# Designing a minibinder for an SGNH esterase

A tryptophan, with its broad indole ring, is the landmark of today's site. It belongs to a helical surface of our target, an SGNH hydrolase-type esterase domain-containing protein from Eubacteriales.

Here is the target: MKKRILCFGDSLTWGADPTDIARFGEEDRWPMVLQHELGDGYQIIEEGQCGRTIATDDPAEGEKNGIKYILPCMESHDPFDLLIIMLGTNDCKCKFGYPAFEIAGEMREFIEKVLAFNRFRCNDRFKVLLMSPPVISEAIKDSWLGESFGYESSIKKSAGLAEWYKKIADMYGCLFLNAAEYAKTSEKDGIHMDPEEHRKLGRAVADHIKNVIRL

And here is our starting 70-residue minibinder: MSEREEEIEELRELTRELLEEIIEENGKDISPEEAWDEFEERLDEYPEIDPDFKPEIFAIFQDLYLELKR

In silico complex, binder last:
């Protein structure tokens, strides 16, 4: 039987091209690179959406509040063996006013909801991998995304997420991977990843699954 | 007040006491990262606290850190 892996995330998981926000093909976006690296003993289930936050409504983006969708999403794809969460980049937007510490509070709440579902609906069947996203780069200063992310202010917020996410993962017994150790945000917009960075991330996640998680 | 509510209130009072000490010793400008590291280190001196309460303690810490920084 195939091992099923649900990848829940935002535009970085959806595969947004930093040039024009078109979607990268399956050879480039990291969840499908992960599929290639793992082979046909695995099935990757893609659940990335542009603009998705952890637990904050954003009327400008529409139905993109992650915590409001994660339960029906998990139910629709049950059974699966691993949930990978990479969120927090959109929570760095200037209009929300969150430092990294408060974004981490959102992630704690999100994780509690996931684990309750696992315990009460799935008999603790699946594992959780919490991924901190790549760090927003200096290119944000000249990006069309600069105003919404508060230019340089978003860099510090995004850089602070990994430390808090590691603490949360340890508290809740989740697995952890810092995507920023393997992939950089693009010089084109400061937020999204170029194809080579997507490929590096997909390979790193595959290696982690094979050598650390061992589904 | 239920037993769980009493436990949470006791954890809140302890968290407040430790945070007030940390802020007094380090100044109101202490970052939440530094404050948490100091708090966690002091919390190790209370072995009677069930480690399973750590998520609740984090939530309490966050709430009080923001309150005491005002």
């Amino acid at each position: 039987m195939k091992k099923r892996i649900l990848c829940f995330g935002d535009s970085l998981t959806w595969g947004a091209d930093p040039t024009d926000i078109a979607r990268f093909g399956e050879e480039d976006r990291w969840p499908m690179v992960l599929q290639h690296e793992l082979g046909d003993g695995y099935q990757i289930i893609e659940e990335g959406q542009c603009g998705r936050t952890i637990a904050t409504d954003d009327p400008a983006e529409g139905e993109k509040n992650g915590i409001k969708y994660i339960l029906p999403c998990m139910e629709s794809h049950d059974p699966f063996d691993l949930l990978i969460i990479m969120l927090g980049t959109n929570d760095c937007k200037c209009k929300f006013g969150y430092p990294a510490f408060e974004i981490a509070g959102e992630m704690r709440e999100f994780i509690e909801k996931v684990l309750a579902f696992n315990r009460f609906r799935c008999n603790d069947r699946f594992k959780v991998l919490l991924m901190s996203p790549p760090v927003i780069s200096e290119a944000i200063k000249d990006s069309w995304l600069g105003e919404s992310f508060g230019y340089e202010s978003s860099i510090k917020k995004s850089a602070g997420l990994a430390e808090w996410y590691k603490k949360i993962a340890d508290m809740y017994g989740c697995l952890f991977l810092n995507a920023a150790e393997y992939a950089k945000t693009s010089e084109k917009d400061g937020i999204h990843m170029d194809p080579e960075e997507h490929r590096k991330l997909g390979r790193a996640v595959a290696d982690h699954i094979k050598n650390v998680i061992r589904l | 007040m239920s037993e769980r509510e009493e436990e949470i209130e006791e954890l809140r009072e302890l968290t407040r006491e430790l945070l007030e000490e940390i802020i007094e010793e380090n100044g109101k400008d202490i970052s939440p990262e530094e404050a948490w590291d100091e708090f966690e280190e002091r919390l190790d001196e209370y072995p009677e606290i069930d480690p399973d309460f750590k998520p609740e303690i984090f939530a309490i810490f966050q709430d009080l850190y923001l309150e005491l920084k005002r």

Every structure and outcome here is a computed prediction, untested by experiment.

Our tryptophan is Trp164; like it, every residue numbered above 100 is the target's, and the rest are the binder's. The binder's second helix lies against Trp164, while its third runs past Phe101, Arg108 and Met171. Each candidate is made from the best design so far, the incumbent.

## 1. Leu66→Ile

The Leu66→Ile candidate is compared with the starting design, and its predicted binding is about equivalent. On the third helix, leucine rests against Glu102, whereas isoleucine only grazes Phe101 and Glu102. We keep leucine.

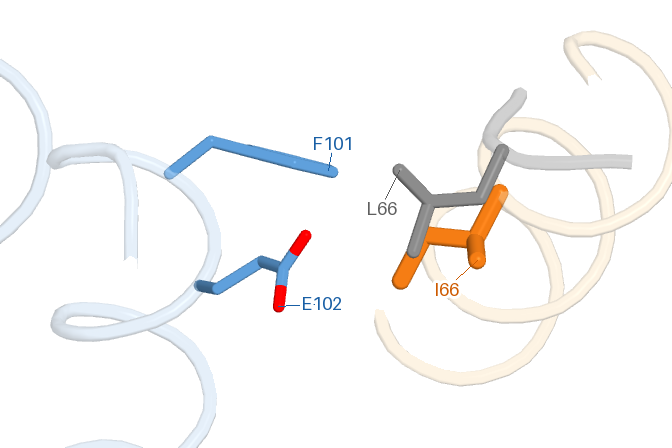
Leu66→Ile beside Phe101 and Glu102, with the old side chain gray, the new one orange and target residues blue. Only one of the repeated predictions is pictured each time, with dashes for its possible hydrogen bonds; the description keeps to bonds found in a majority of the models.

## 2. Gln62→Phe

Introduce Gln62→Phe and what you get is a large improvement in predicted binding. Glutamine, on the third helix, touches Phe101 and hydrogen-bonds to its backbone. Phenylalanine gives up that bond but also reaches Ala104, Gly105, Arg108 and Trp164, probably because the small alanine and glycine leave a hollow for its ring.

Nearby, the binder's Phe58 trades Phe101 for Lys167, Ile168 and Tyr172, and Asp37 loses its salt bridge to Lys167. This candidate becomes the incumbent.

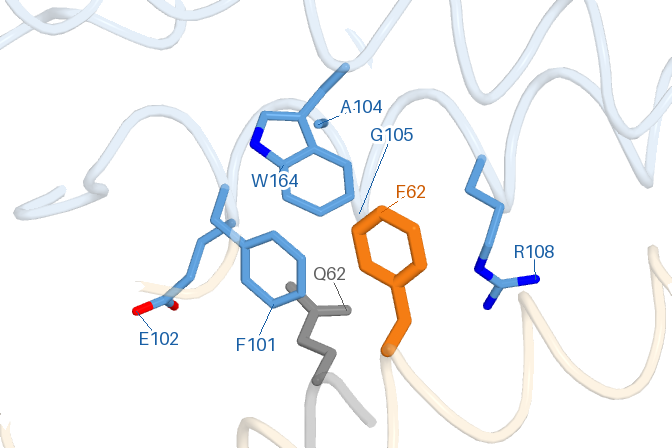
Gln62→Phe among the target's Phe101, Ala104, Gly105, Arg108 and Trp164.

## 3. Pro55→Tyr and Phe62→Glu

Introduced together, Pro55→Tyr and Phe62→Glu give a predicted affinity that is severely compromised. The incumbent's Pro55 meets Tyr172, but this candidate cannot be placed reliably on the target, so we have no new contacts to read. A charge in the hollow is a plausible cause, though either mutation could contribute. Both are dropped.

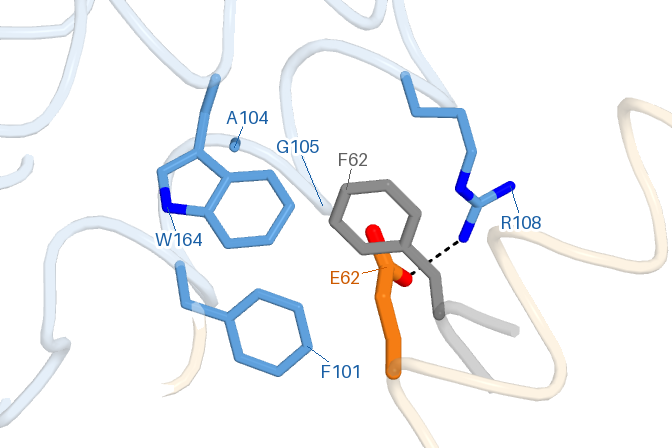
Phe62→Glu with the target's Phe101, Ala104, Gly105, Arg108 and Trp164.

## 4. Tyr65→Leu

With Tyr65→Leu, the binder is expected to bind less tightly. Either side chain reaches Phe101 from the third helix, but in the candidate Phe58 loses Tyr172. An aromatic ring may simply be the better partner for Phe101, and tyrosine stays.

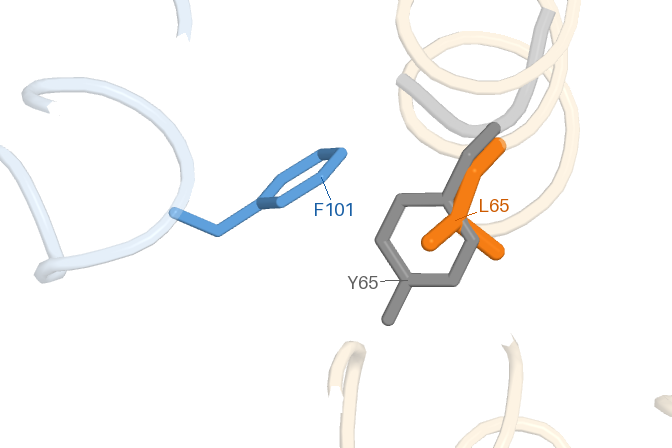
Tyr65→Leu beside the target's Phe101.

## 5. Leu66→Ile

Carrying Leu66→Ile, now alongside Phe62, the binder is predicted to bind better than the incumbent, and replaces it. Both isomers lie against Phe101 and Glu102, so the contacts don't explain the gain. Notice that this mutation made no difference alongside Gln62: its effect seems to depend on its neighbours.

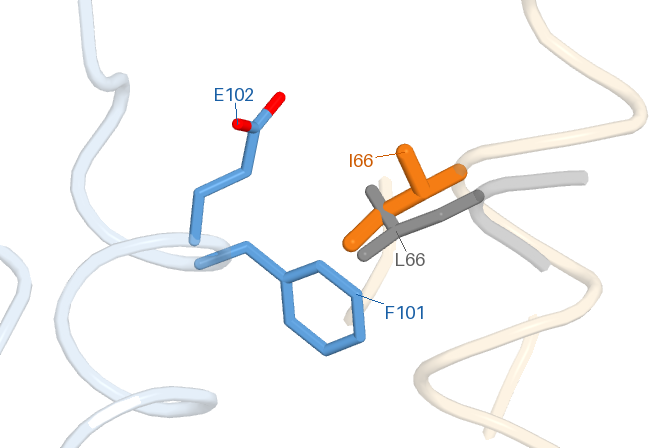
Leu66→Ile with the target's Phe101 and Glu102.

## 6. Pro32→Ala and Pro55→Glu

Pro32→Ala with Pro55→Glu likely disfavors complex formation. Position 32, on the second helix, still meets Phe101 and Trp164, and position 55, on the third, still meets Met171 and Tyr172, but Ala59 loses Arg108. Perhaps the rigid prolines help position the helices; we cannot separate their roles. We keep both.

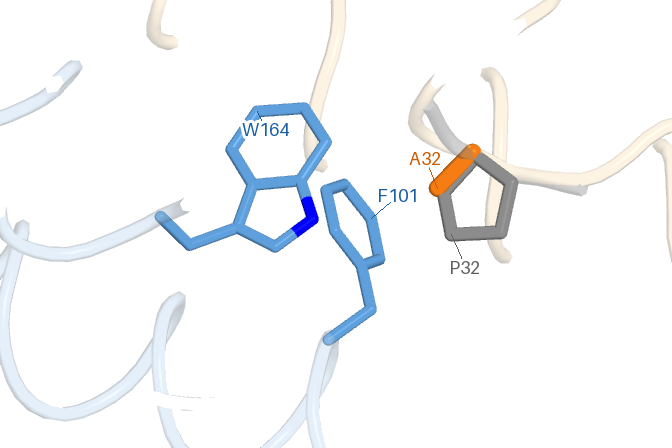
Pro32→Ala beside the target's Phe101 and Trp164.

## 7. Lys54→Tyr and Phe62→Ser

The candidate with Lys54→Tyr and Phe62→Ser is weighed against the incumbent, and its computed binding is far worse. Tyrosine only brushes Met171, where lysine sat against it. Serine retains Phe101 alone among the ring's partners, and Pro32 loses Trp164. The salt bridge from Asp37 to Lys167 returns without rescuing the design. I suspect the emptied hollow, though the mutations come as a pair. Neither is kept.

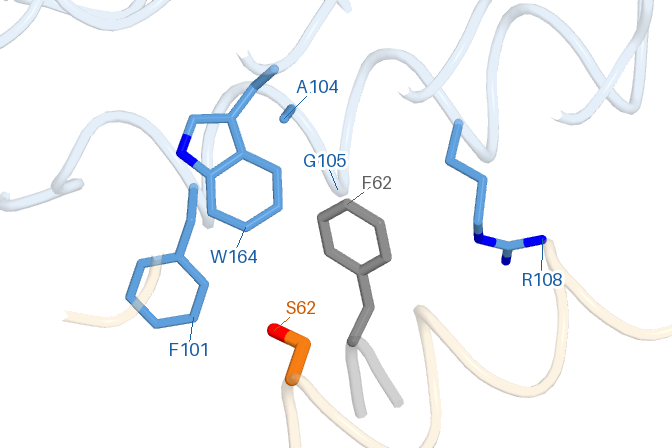
Phe62→Ser among the target's Phe101, Ala104, Gly105, Arg108 and Trp164.

## 8. Glu38→Leu

Introduce Glu38→Leu and you get essentially no shift in predicted binding. This second-helix position makes no lasting contact with the target, whether charged or hydrophobic. The incumbent stands.

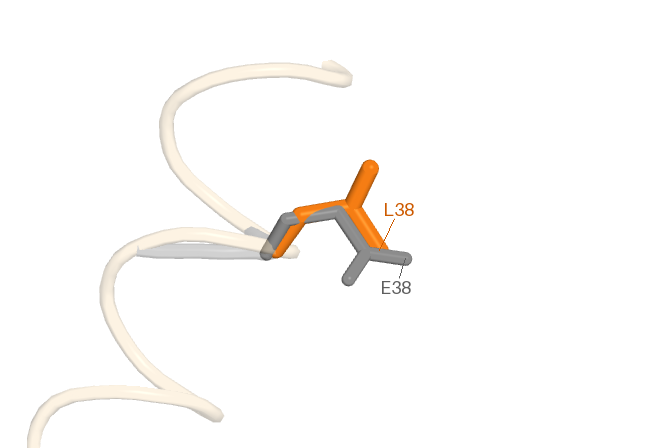
Glu38→Leu, with no target residue close enough to draw.

## 9. Phe62→Asp

Introduced alone, Phe62→Asp gives a modelled affinity that is greatly reduced. Where the ring nestled between Phe101 and Trp164, we now have no trustworthy bound arrangement at all. A short carboxylate presumably fills little of the hollow and is costly to strip of water. Phenylalanine stays.

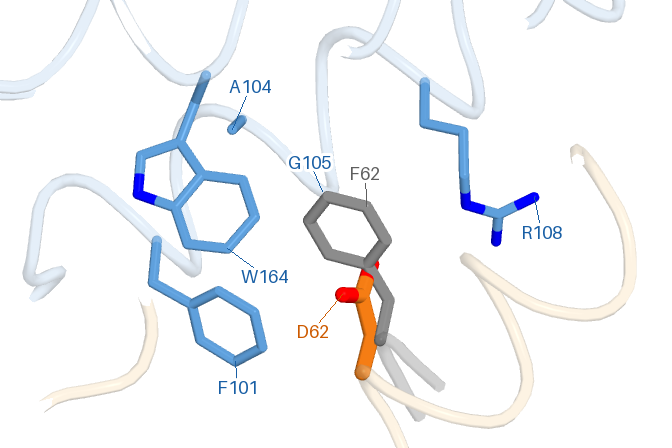
Phe62→Asp with the target's Phe101, Ala104, Gly105, Arg108 and Trp164.

## 10. Glu56→Asp and Ile60→Ala

With Glu56→Asp and Ile60→Ala, the binder is expected to bind more tightly. Neither third-helix position steadily engages the target, before or after, and Phe58 actually loses Trp164. The contacts offer no explanation, and we cannot credit either mutation alone. Both go into the new incumbent.

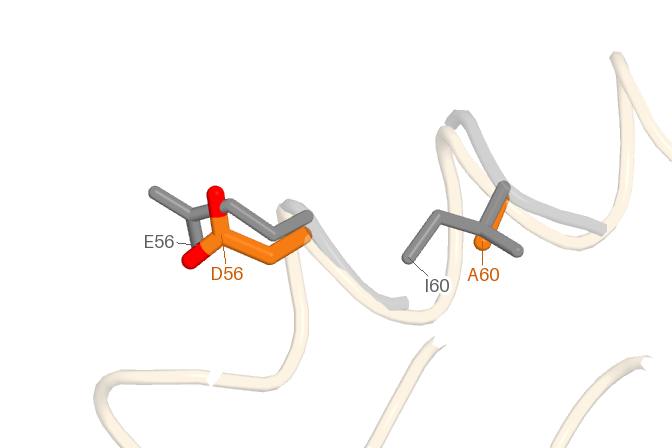
Glu56→Asp and Ile60→Ala, with no target residue near enough to show.

## 11. Phe62→Leu

Carrying Phe62→Leu, the binder is predicted to bind far worse than the incumbent. The ring by now reaches Ile168 as well as its earlier partners; leucine manages only Phe101. Elsewhere, Trp36 gains Met171 and Phe58 regains Trp164, while Pro55 loses Met171 and Phe58 loses Tyr172. Being hydrophobic is apparently not enough without the ring's reach and flat shape. We keep phenylalanine.

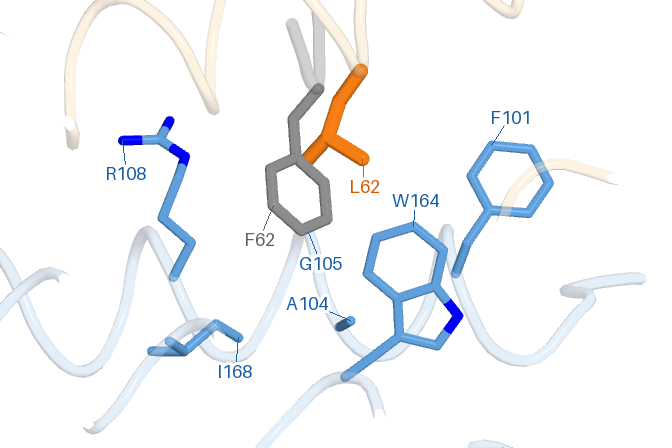
Phe62→Leu among the target's Phe101, Ala104, Gly105, Arg108, Trp164 and Ile168.

## 12. Glu33→Arg and Lys54→Glu

Glu33→Arg with Lys54→Glu is predicted to disfavor complex formation. On the second helix, Glu33 sits near the like-charged Glu163, while leaning on Trp164 and hydrogen-bonding to it. Arginine forms a salt bridge with Glu163 but lets go of Trp164. Position 54 only skims Met171 either way. Either reversal could be responsible, and neither is carried forward.

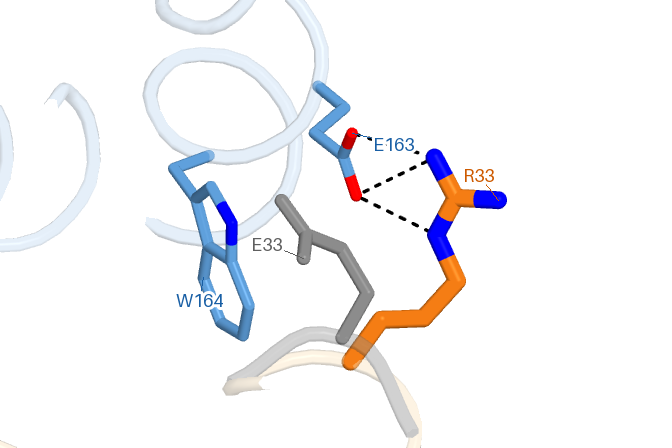
Glu33→Arg beside the target's Glu163 and Trp164.

## 13. Glu33→Arg

The candidate with Glu33→Arg alone is set against the incumbent, and its predicted binding is worse. Again arginine gains Glu163 at the expense of Trp164. With the mutation isolated, we can infer that holding the indole is worth more than correcting the charge mismatch. Glutamate stays.

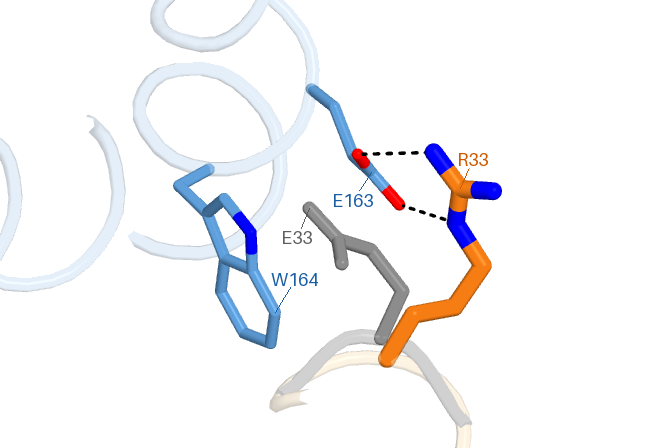
Glu33→Arg with the target's Glu163 and Trp164.

## 14. Phe58→Asn and Ala59→Gly

Introduce Phe58→Asn and Ala59→Gly and you get a steep decline in predicted binding. Phe58 spans Arg108, Lys167, Ile168, Met171 and Tyr172; asparagine keeps only Lys167 and Met171. Glycine loosens alanine's contact with Arg108, and a new salt bridge from Asp63 to Arg108 does not compensate. Lost nonpolar surface and a floppier third helix may both matter. The incumbent stands.

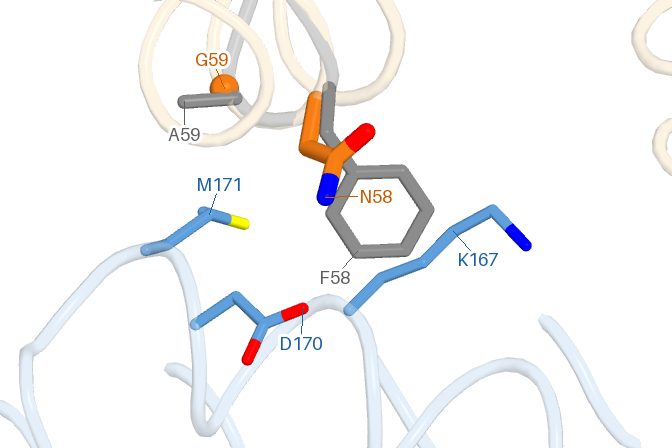
Phe58→Asn and Ala59→Gly, with the old binder laid onto the new pose, near the target's Lys167, Asp170 and Met171.

## 15. Phe58→Trp

Introduced into the binder, Phe58→Trp gives a computed affinity that is badly compromised. Tryptophan holds Arg108, Ile168 and Met171 but loses Lys167 and Tyr172. The larger ring probably cannot settle into the same space, so phenylalanine remains.

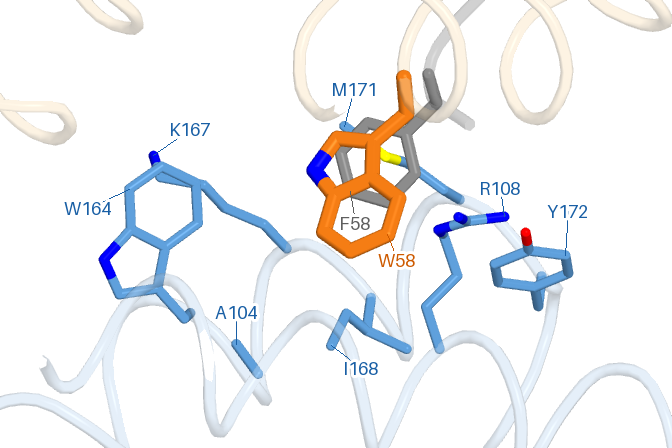
Phe58→Trp among the target's Arg108, Lys167, Ile168, Met171 and Tyr172.

## 16. Ile66→Phe

With Ile66→Phe, the binder is expected to bind less tightly. Isoleucine touches both Phe101 and Glu102, and phenylalanine only Glu102. A compact side chain seems to fit better here, and we keep isoleucine.

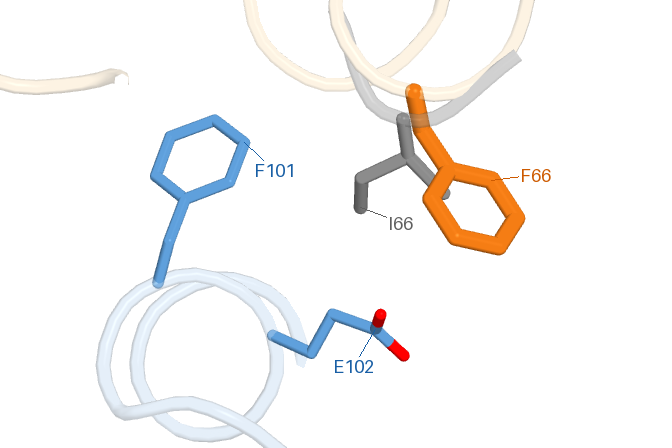
Ile66→Phe beside the target's Phe101 and Glu102.

## What this target wants

Our best design carries Glu56→Asp, Ile60→Ala, Gln62→Phe and Leu66→Ile, and is predicted to bind far better than the start, with a confidently modelled interface.

Here is its sequence: MSEREEEIEELRELTRELLEEIIEENGKDISPEEAWDEFEERLDEYPEIDPDFKPDIFAAFFDLYIELKR

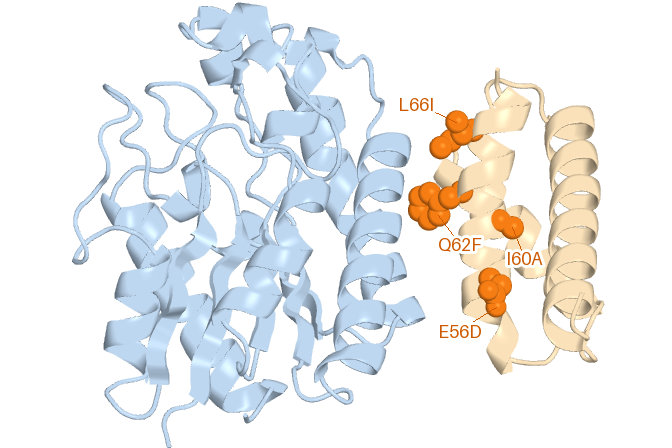
The final complex, with the target pale blue, the binder pale orange and side chains that differ from the start as orange spheres.

Above all, the predictions favor two phenylalanines on the binder's third helix: Phe62 over Ala104 and Gly105, between Phe101 and Trp164, and Phe58 against Ile168, Met171 and Tyr172. Around Phe101, they prefer tyrosine at 65 and, with Phe62 present, isoleucine at 66. On the second helix, they favor a glutamate at 33 that hydrogen-bonds to Trp164. The prolines at 32 and 55 are supported only jointly, as are Asp56 and Ala60 away from the interface.

They argue against small, charged or aliphatic replacements at 62, tryptophan at 58, trimming 58 and 59 together, phenylalanine at 66, and giving up Trp164 for a salt bridge.